# Fitting a minibinder to an FMN-binding split barrel protein

The surface this binder covers is a patchwork of strands, loops and short helical stretches, with nonpolar side chains lying beside charged groups and exposed backbone. It belongs to a general stress protein from Actinomycetes that contains an FMN-binding split barrel domain.

Target sequence, possibly a single domain of the protein: MLITPALLDTALRIVRSHGVGFLATTDECGAPRVRPVQHLAVEDDATIWFATSPRSRKALDLRARPEVSYSVEDRPAVAYATLYARAETVDSEAESSARWDETLRPFFPAGPTGGDFLLVRLVPHRVEVLDFSAGVHPEPYGLVPAISVLRGAGSGPSQAGKSKL

The starting minibinder, with 90 residues and four helices: SKKPWVTGDDAIEMLAFLVDASDKAGDTEQASALRDIADVLKGKRDQKEKDRIVDRAIDELADTAADPENTPEERQAGSDVWTALVSIFG

Every structure and every verdict on binding here is computed, not measured. Each mutant is made from the incumbent, the best design so far, and compared with it. Replacements are always in the binder.

## 1. G8M, Q47E and S87I

True or false: G8M, Q47E and S87I together strengthen binding? False; predicted binding is far weaker, and the starting design remains the incumbent.

In that design, G8 in helix 1 makes a backbone hydrogen bond with target T103, Q47 in helix 3 grazes target R55, and S87 in helix 4 hydrogen-bonds to the backbone of target Q38. Methionine adds bulk at a close approach, and isoleucine removes a hydroxyl. Either could hurt, but the mutant cannot be placed reliably on the target.

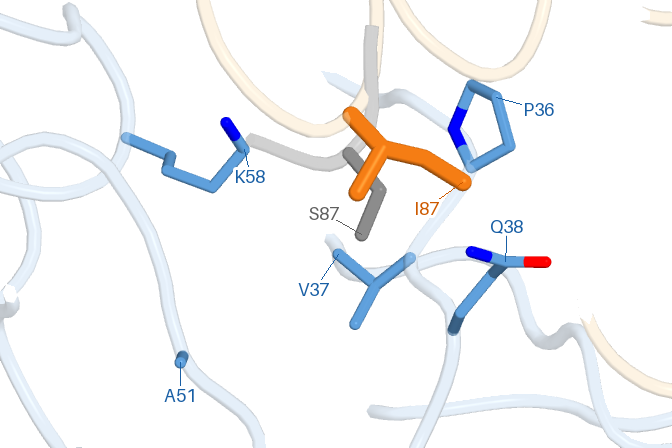
S87I beside target V37, Q38 and K58, with the old side chain gray, the new one orange and target residues blue. Only one of the repeated predictions is pictured each time, with dashes for its possible hydrogen bonds; the text goes by what most predictions agree on, which may be fewer bonds.

## 2. V6T, T7I and A84N

Is the combination of V6T, T7I and A84N enhancing, neutral or detrimental? Strongly detrimental to predicted affinity, so it is dropped.

In the incumbent's opening loop, V6 bonds through its backbone to target Q38, and T7 rests on target T103. A84 in helix 4 meets target F107. Polar asparagine may suit that aromatic ring poorly, although the mutant yields no trustworthy bound structure to check.

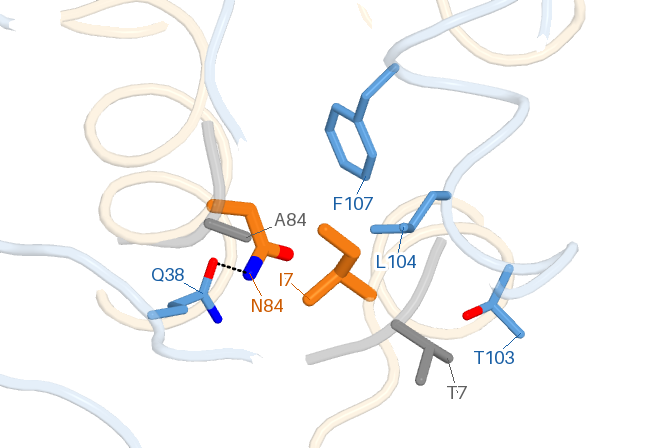
T7I and A84N with target Q38, T103, L104 and F107.

## 3. V6T

Does V6T alone do anything to binding? Not really; it is predicted to be about neutral, and the incumbent stays.

Threonine resembles valine in shape and keeps the backbone hydrogen bond to target Q38. Elsewhere, binder W5 loses its hydrogen bond to target L40, while binder V86 gains contact with target R35. The previous mutant's decline therefore probably involves T7I, A84N or both.

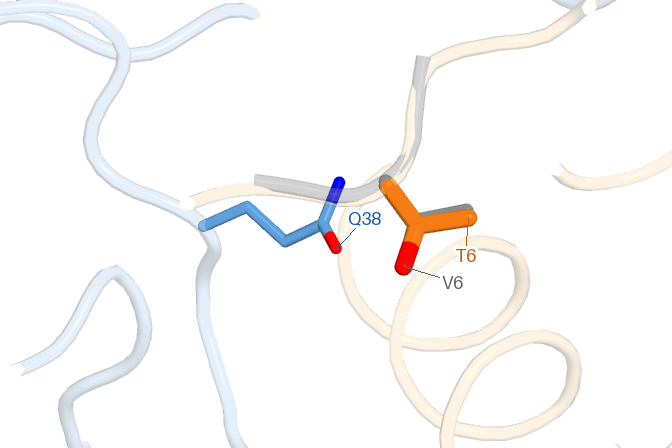
V6T next to target Q38.

## 4. V6T, G8A and A84L

What would you predict for target engagement with V6T, G8A and A84L? Much weaker engagement is expected, and none is kept.

Locally there are gains: A8 touches target P106 and F107, L84 reaches target Q38 as well as F107, and T6 bonds further with Q38. However, position 8 loses its backbone bond to target T103, and binder A11 leaves target F107. The larger side chains may wedge the partners apart, so added contacts need not mean a better fit.

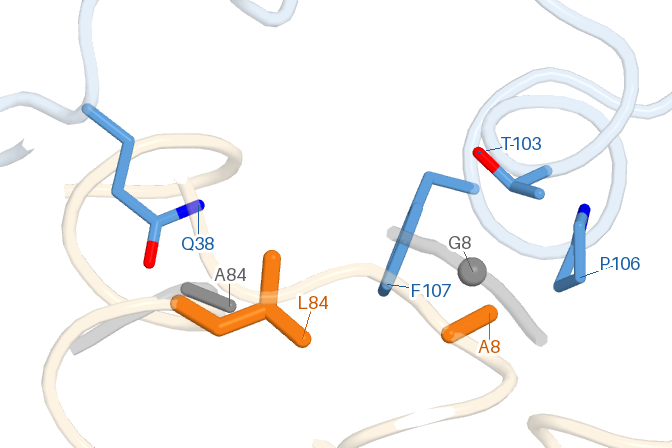
G8A and A84L among target Q38, T103, P106 and F107.

## 5. P4T, G8V and I88W

True or false: P4T, G8V and I88W tighten binding? False; modelled binding falls sharply, and the set is discarded.

Loop residue P4 only brushes target G19, but I88 in helix 4 nestles against target F107 and F108 while its backbone bonds to target T52 and S53. Tryptophan may overfill that space, and valine may crowd position 8. With no dependable pose for the mutant, neither idea is confirmed.

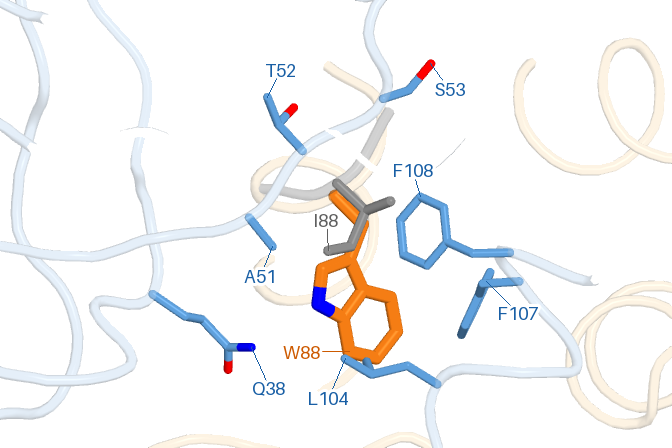
I88W with target T52, S53, F107 and F108.

## 6. P4L and V6L

How would you classify P4L with V6L: enhancing, neutral or detrimental? Detrimental in the prediction, leaving the incumbent in place.

L4 lies against target R16 and G19, and L6 preserves the backbone bond to target Q38. Their neighbours K3 and W5 lose hydrogen bonds to the backbone of target L165 and L40, respectively. The leucines may shift the binder's opening loop, though the W5 bond also disappears in neutral mutant 3 and is unlikely to explain much alone.

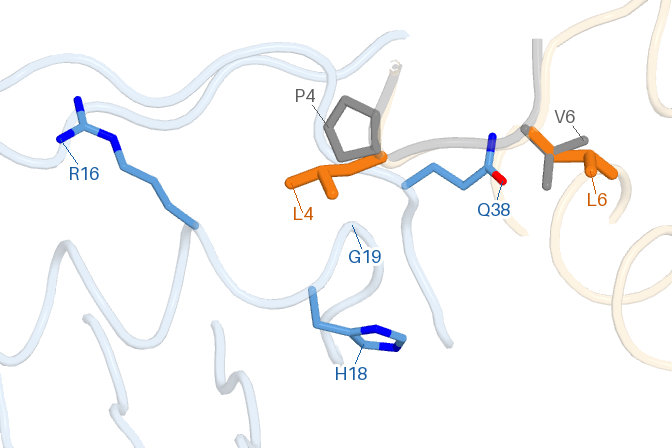
P4L and V6L near target R16, G19 and Q38.

## 7. K50R

Does K50R affect binding at all? Yes, it strengthens predicted binding, and this mutant becomes the incumbent.

K50 in helix 3 forms a salt bridge with target D116. Arginine instead hydrogen-bonds to the backbone of target F107 and leans on target P109. Binder L85 also gains contact with F107, while binder D51 loses its salt bridge to target R55. Arginine's longer reach and flat, donor-rich tip plausibly suit the exposed backbone here.

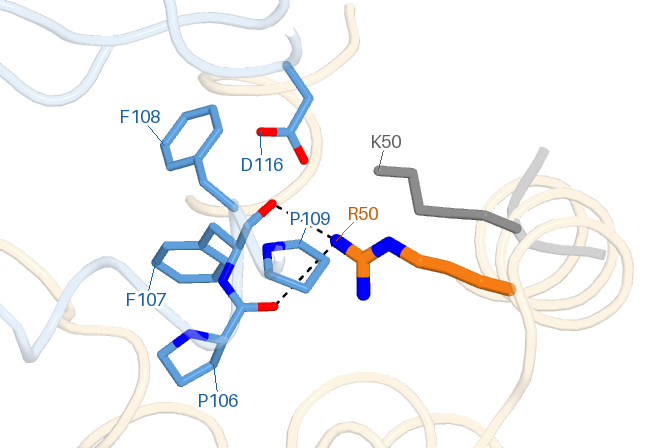
K50R with target F107, P109 and D116.

## 8. R50E, L85V and F89Y

What consequence do R50E, L85V and F89Y have for engagement? It is predicted to weaken, so the incumbent keeps R50.

E50 forms a salt bridge with target R55 but gives up arginine's hold on target F107 and P109. In helix 4, the shorter V85 no longer reaches F107, and Y89 merely skims target S56 and F107, whereas phenylalanine sits against target S53. The new charge pair apparently cannot repay these combined losses.

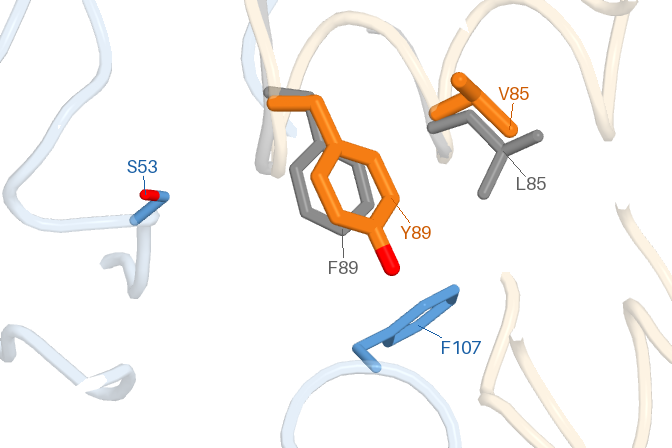
F89Y and L85V beside target S53 and F107.

## 9. I12Y

True or false: I12Y improves binding? False; computed binding gets weaker, and isoleucine stays.

I12 in helix 1 rests against target P106, whereas tyrosine finds no lasting contact. A compact aliphatic side chain seems to match the proline ring better than a long aromatic one does.

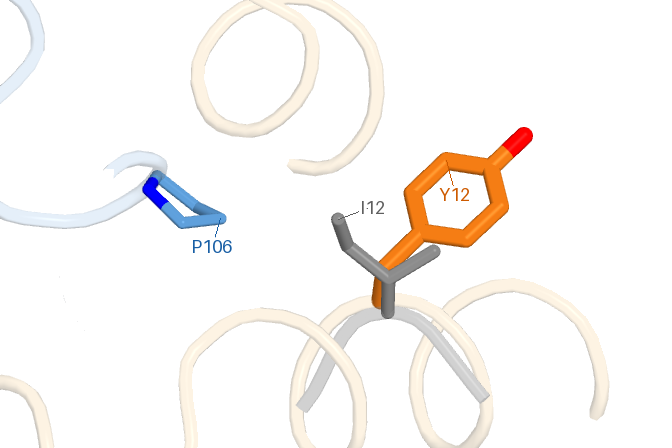
I12Y next to target P106.

## 10. W82F

Is W82F enhancing, neutral or detrimental for affinity? Detrimental, by prediction, and it is not adopted.

W82 in helix 4 lies against target P36, and the smaller phenylalanine ring fails to hold that contact. Binder T83 picks up P36, but binder L85 loses target F107. The cost may come from the shorter reach, a small shift of the helix, or both.

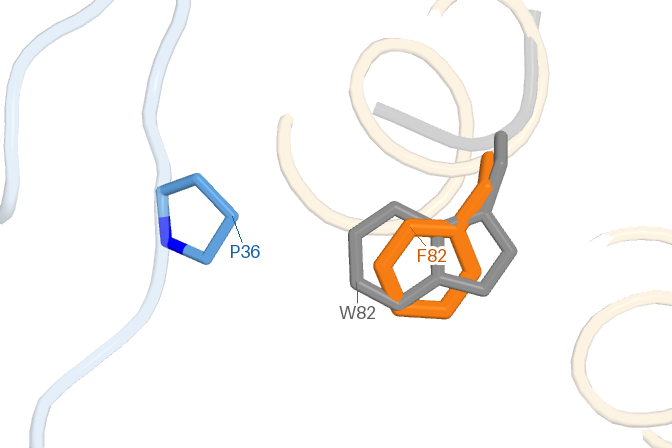
W82F beside target P36.

## 11. I88Y and F89H

What do you expect I88Y and F89H to do to engagement? The prediction is weaker engagement, so neither carries forward.

Y88 keeps isoleucine's contacts, adds target A51 and L104, and hydrogen-bonds to target Q38. H89 trades contact with target S53 for a bond to the backbone of target F107, while binder I12 loses target P106. These mostly richer contacts do not explain the result, though burying polar groups may carry a cost.

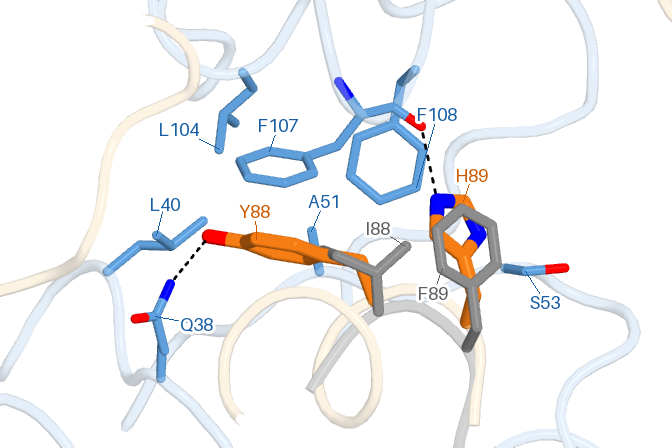
I88Y and F89H among target Q38, A51, S53, L104 and F107.

## 12. A11K and I88V

Do A11K and I88V make any difference to binding? Yes, they greatly weaken it in the model, and both are dropped.

K11 in helix 1 still touches target F107, and V88 keeps the same partners as isoleucine. The losses appear in the binder's opening loop, where K3 loses its salt bridge to target D101 and W5 leaves target L40 and L104. A bulky charge beside F107 or looser filling at position 88 might reseat the binder, but the two effects cannot be separated.

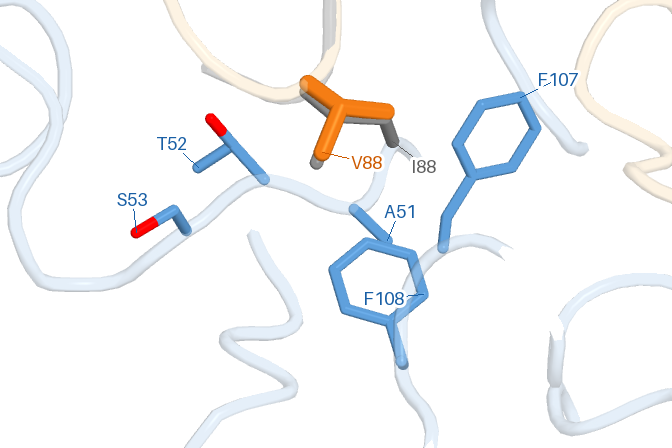
I88V with target T52, S53, F107 and F108.

## 13. P4N and G90I

True or false: P4N with G90I strengthens binding? True; predicted binding improves, and both join R50 in the new incumbent.

Where proline barely reaches target G19, the amide of N4 hydrogen-bonds to the backbone of target R16. At the binder's other end, position 90 switches its backbone bond from target K58 to R57. Either end may be better secured, and neither replacement can take sole credit.

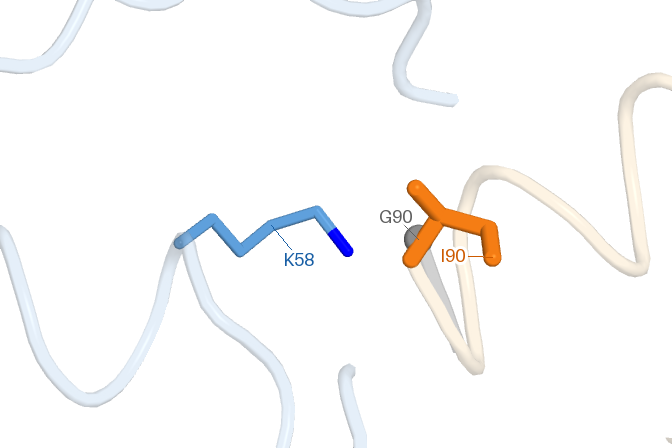
G90I near target K58.

## 14. W5Y, I37M and V40D

Would you call W5Y, I37M and V40D enhancing, neutral or detrimental? Enhancing for computed affinity, and all three enter the incumbent.

Y5 fits against target Q38, L40 and L104, as tryptophan does. Positions 37 and 40 in binder helix 2 have no stable target contact before or after. Binder N4 loses its bond to target R16, and binder A84 and L85 ease away from target F107. The contacts do not account for the gain; an effect on the binder's own fold is possible.

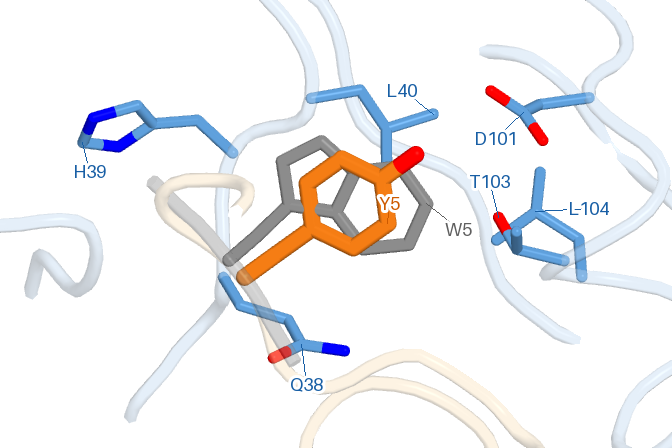
W5Y among target Q38, L40 and L104.

## 15. V6L and R50Q

What follows for engagement from V6L and R50Q? It is predicted to be far weaker, and the incumbent stands.

In the incumbent, R50 bonds to the backbone of target P106 and F107, and V6 to target Q38. The mutant has no convincing bound arrangement. Since L6 keeps its backbone bond in mutant 6, suspicion leans toward the shorter, uncharged glutamine, though leucine may contribute.

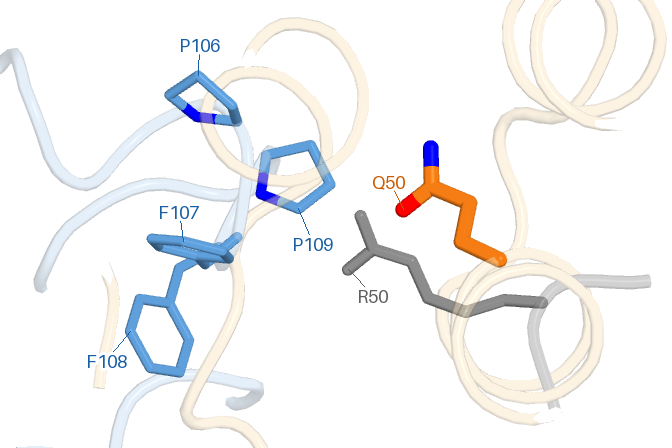
R50Q laid onto the incumbent's pose, with target P106, F107, F108 and P109.

## 16. W82F

Does W82F do anything to binding in the present incumbent? Not really; predicted binding is about the same, and tryptophan stays.

Phenylalanine again loses target P36, but this time nothing else changes. Binder L85, which leaves target F107 in mutant 10, has already let go of it. That may explain the difference: a replacement's effect can depend on the design around it.

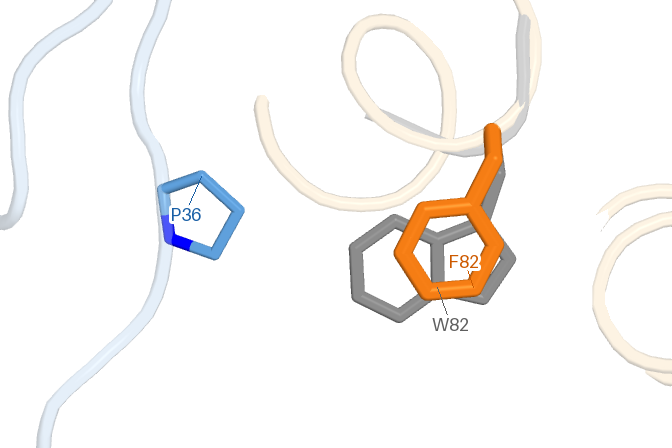
W82F with target P36.

## 17. G8F and A84Y

True or false: G8F and A84Y strengthen binding? False; modelled binding is much weaker, and neither is kept.

F8 meets target P106 and F107, and Y84 presses on target Q38 and F107, which alanine only grazes. Yet position 8 loses its backbone bond to target T103, and binder K3, Y5 and T7 part from target D101, L40 and T103, respectively. As in mutant 4, bulk at these positions appears to pry neighbouring contacts loose.

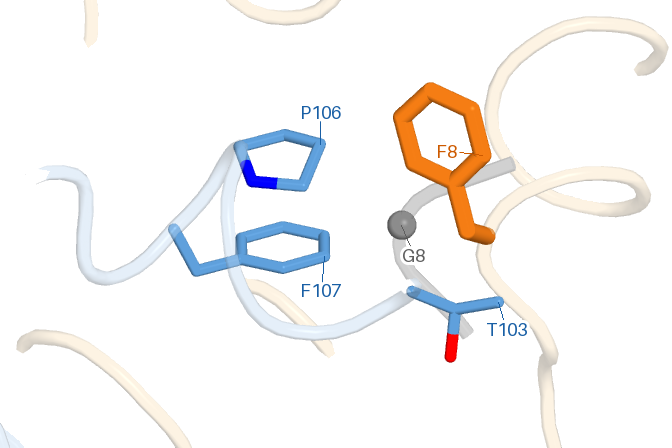
G8F beside target T103, P106 and F107.

## What this target wants from a binder

The best design is mutant 14, which carries P4N, W5Y, I37M, V40D, K50R and G90I. It is predicted to bind far better than the start, with a confidently modelled interface.

Its sequence: SKKNYVTGDDAIEMLAFLVDASDKAGDTEQASALRDMADDLKGKRDQKERDRIVDRAIDELADTAADPENTPEERQAGSDVWTALVSIFI

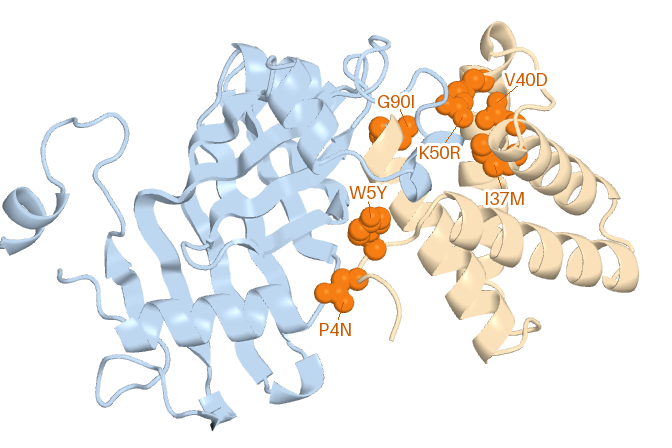
The final complex, with the target pale blue, the binder pale orange and the side chains that differ from the start as orange spheres.

The predictions favor compact nonpolar side chains around target P106, F107 and F108, supplied by binder A11, I12, L41 and I88, with the ring of F89 alongside. At that patch's edge they favor arginine at binder position 50, bonding to exposed target backbone. K50R is the only gain traced to a single replacement.

Helix 4 carries much of the rest: binder V86, S87, I88 and the terminal I90 use their backbones to bond with target T52, S53, R57 and K58, and the small, polar S87 also bonds to the backbone of target Q38. In the opening loop, the favored design pairs positive K3 with target D101 and sets an aromatic ring at position 5 against target Q38, L40 and L104. Tryptophan is the safer choice at binder position 82, although phenylalanine is tolerated in the best design.

The predictions argue against tyrosine at binder position 12, and against enlarging G8 or A84 or replacing I88, though those three change only alongside other replacements. Overall, they favor a close fit that preserves backbone hydrogen bonds over extra bulk that merely touches more of the target.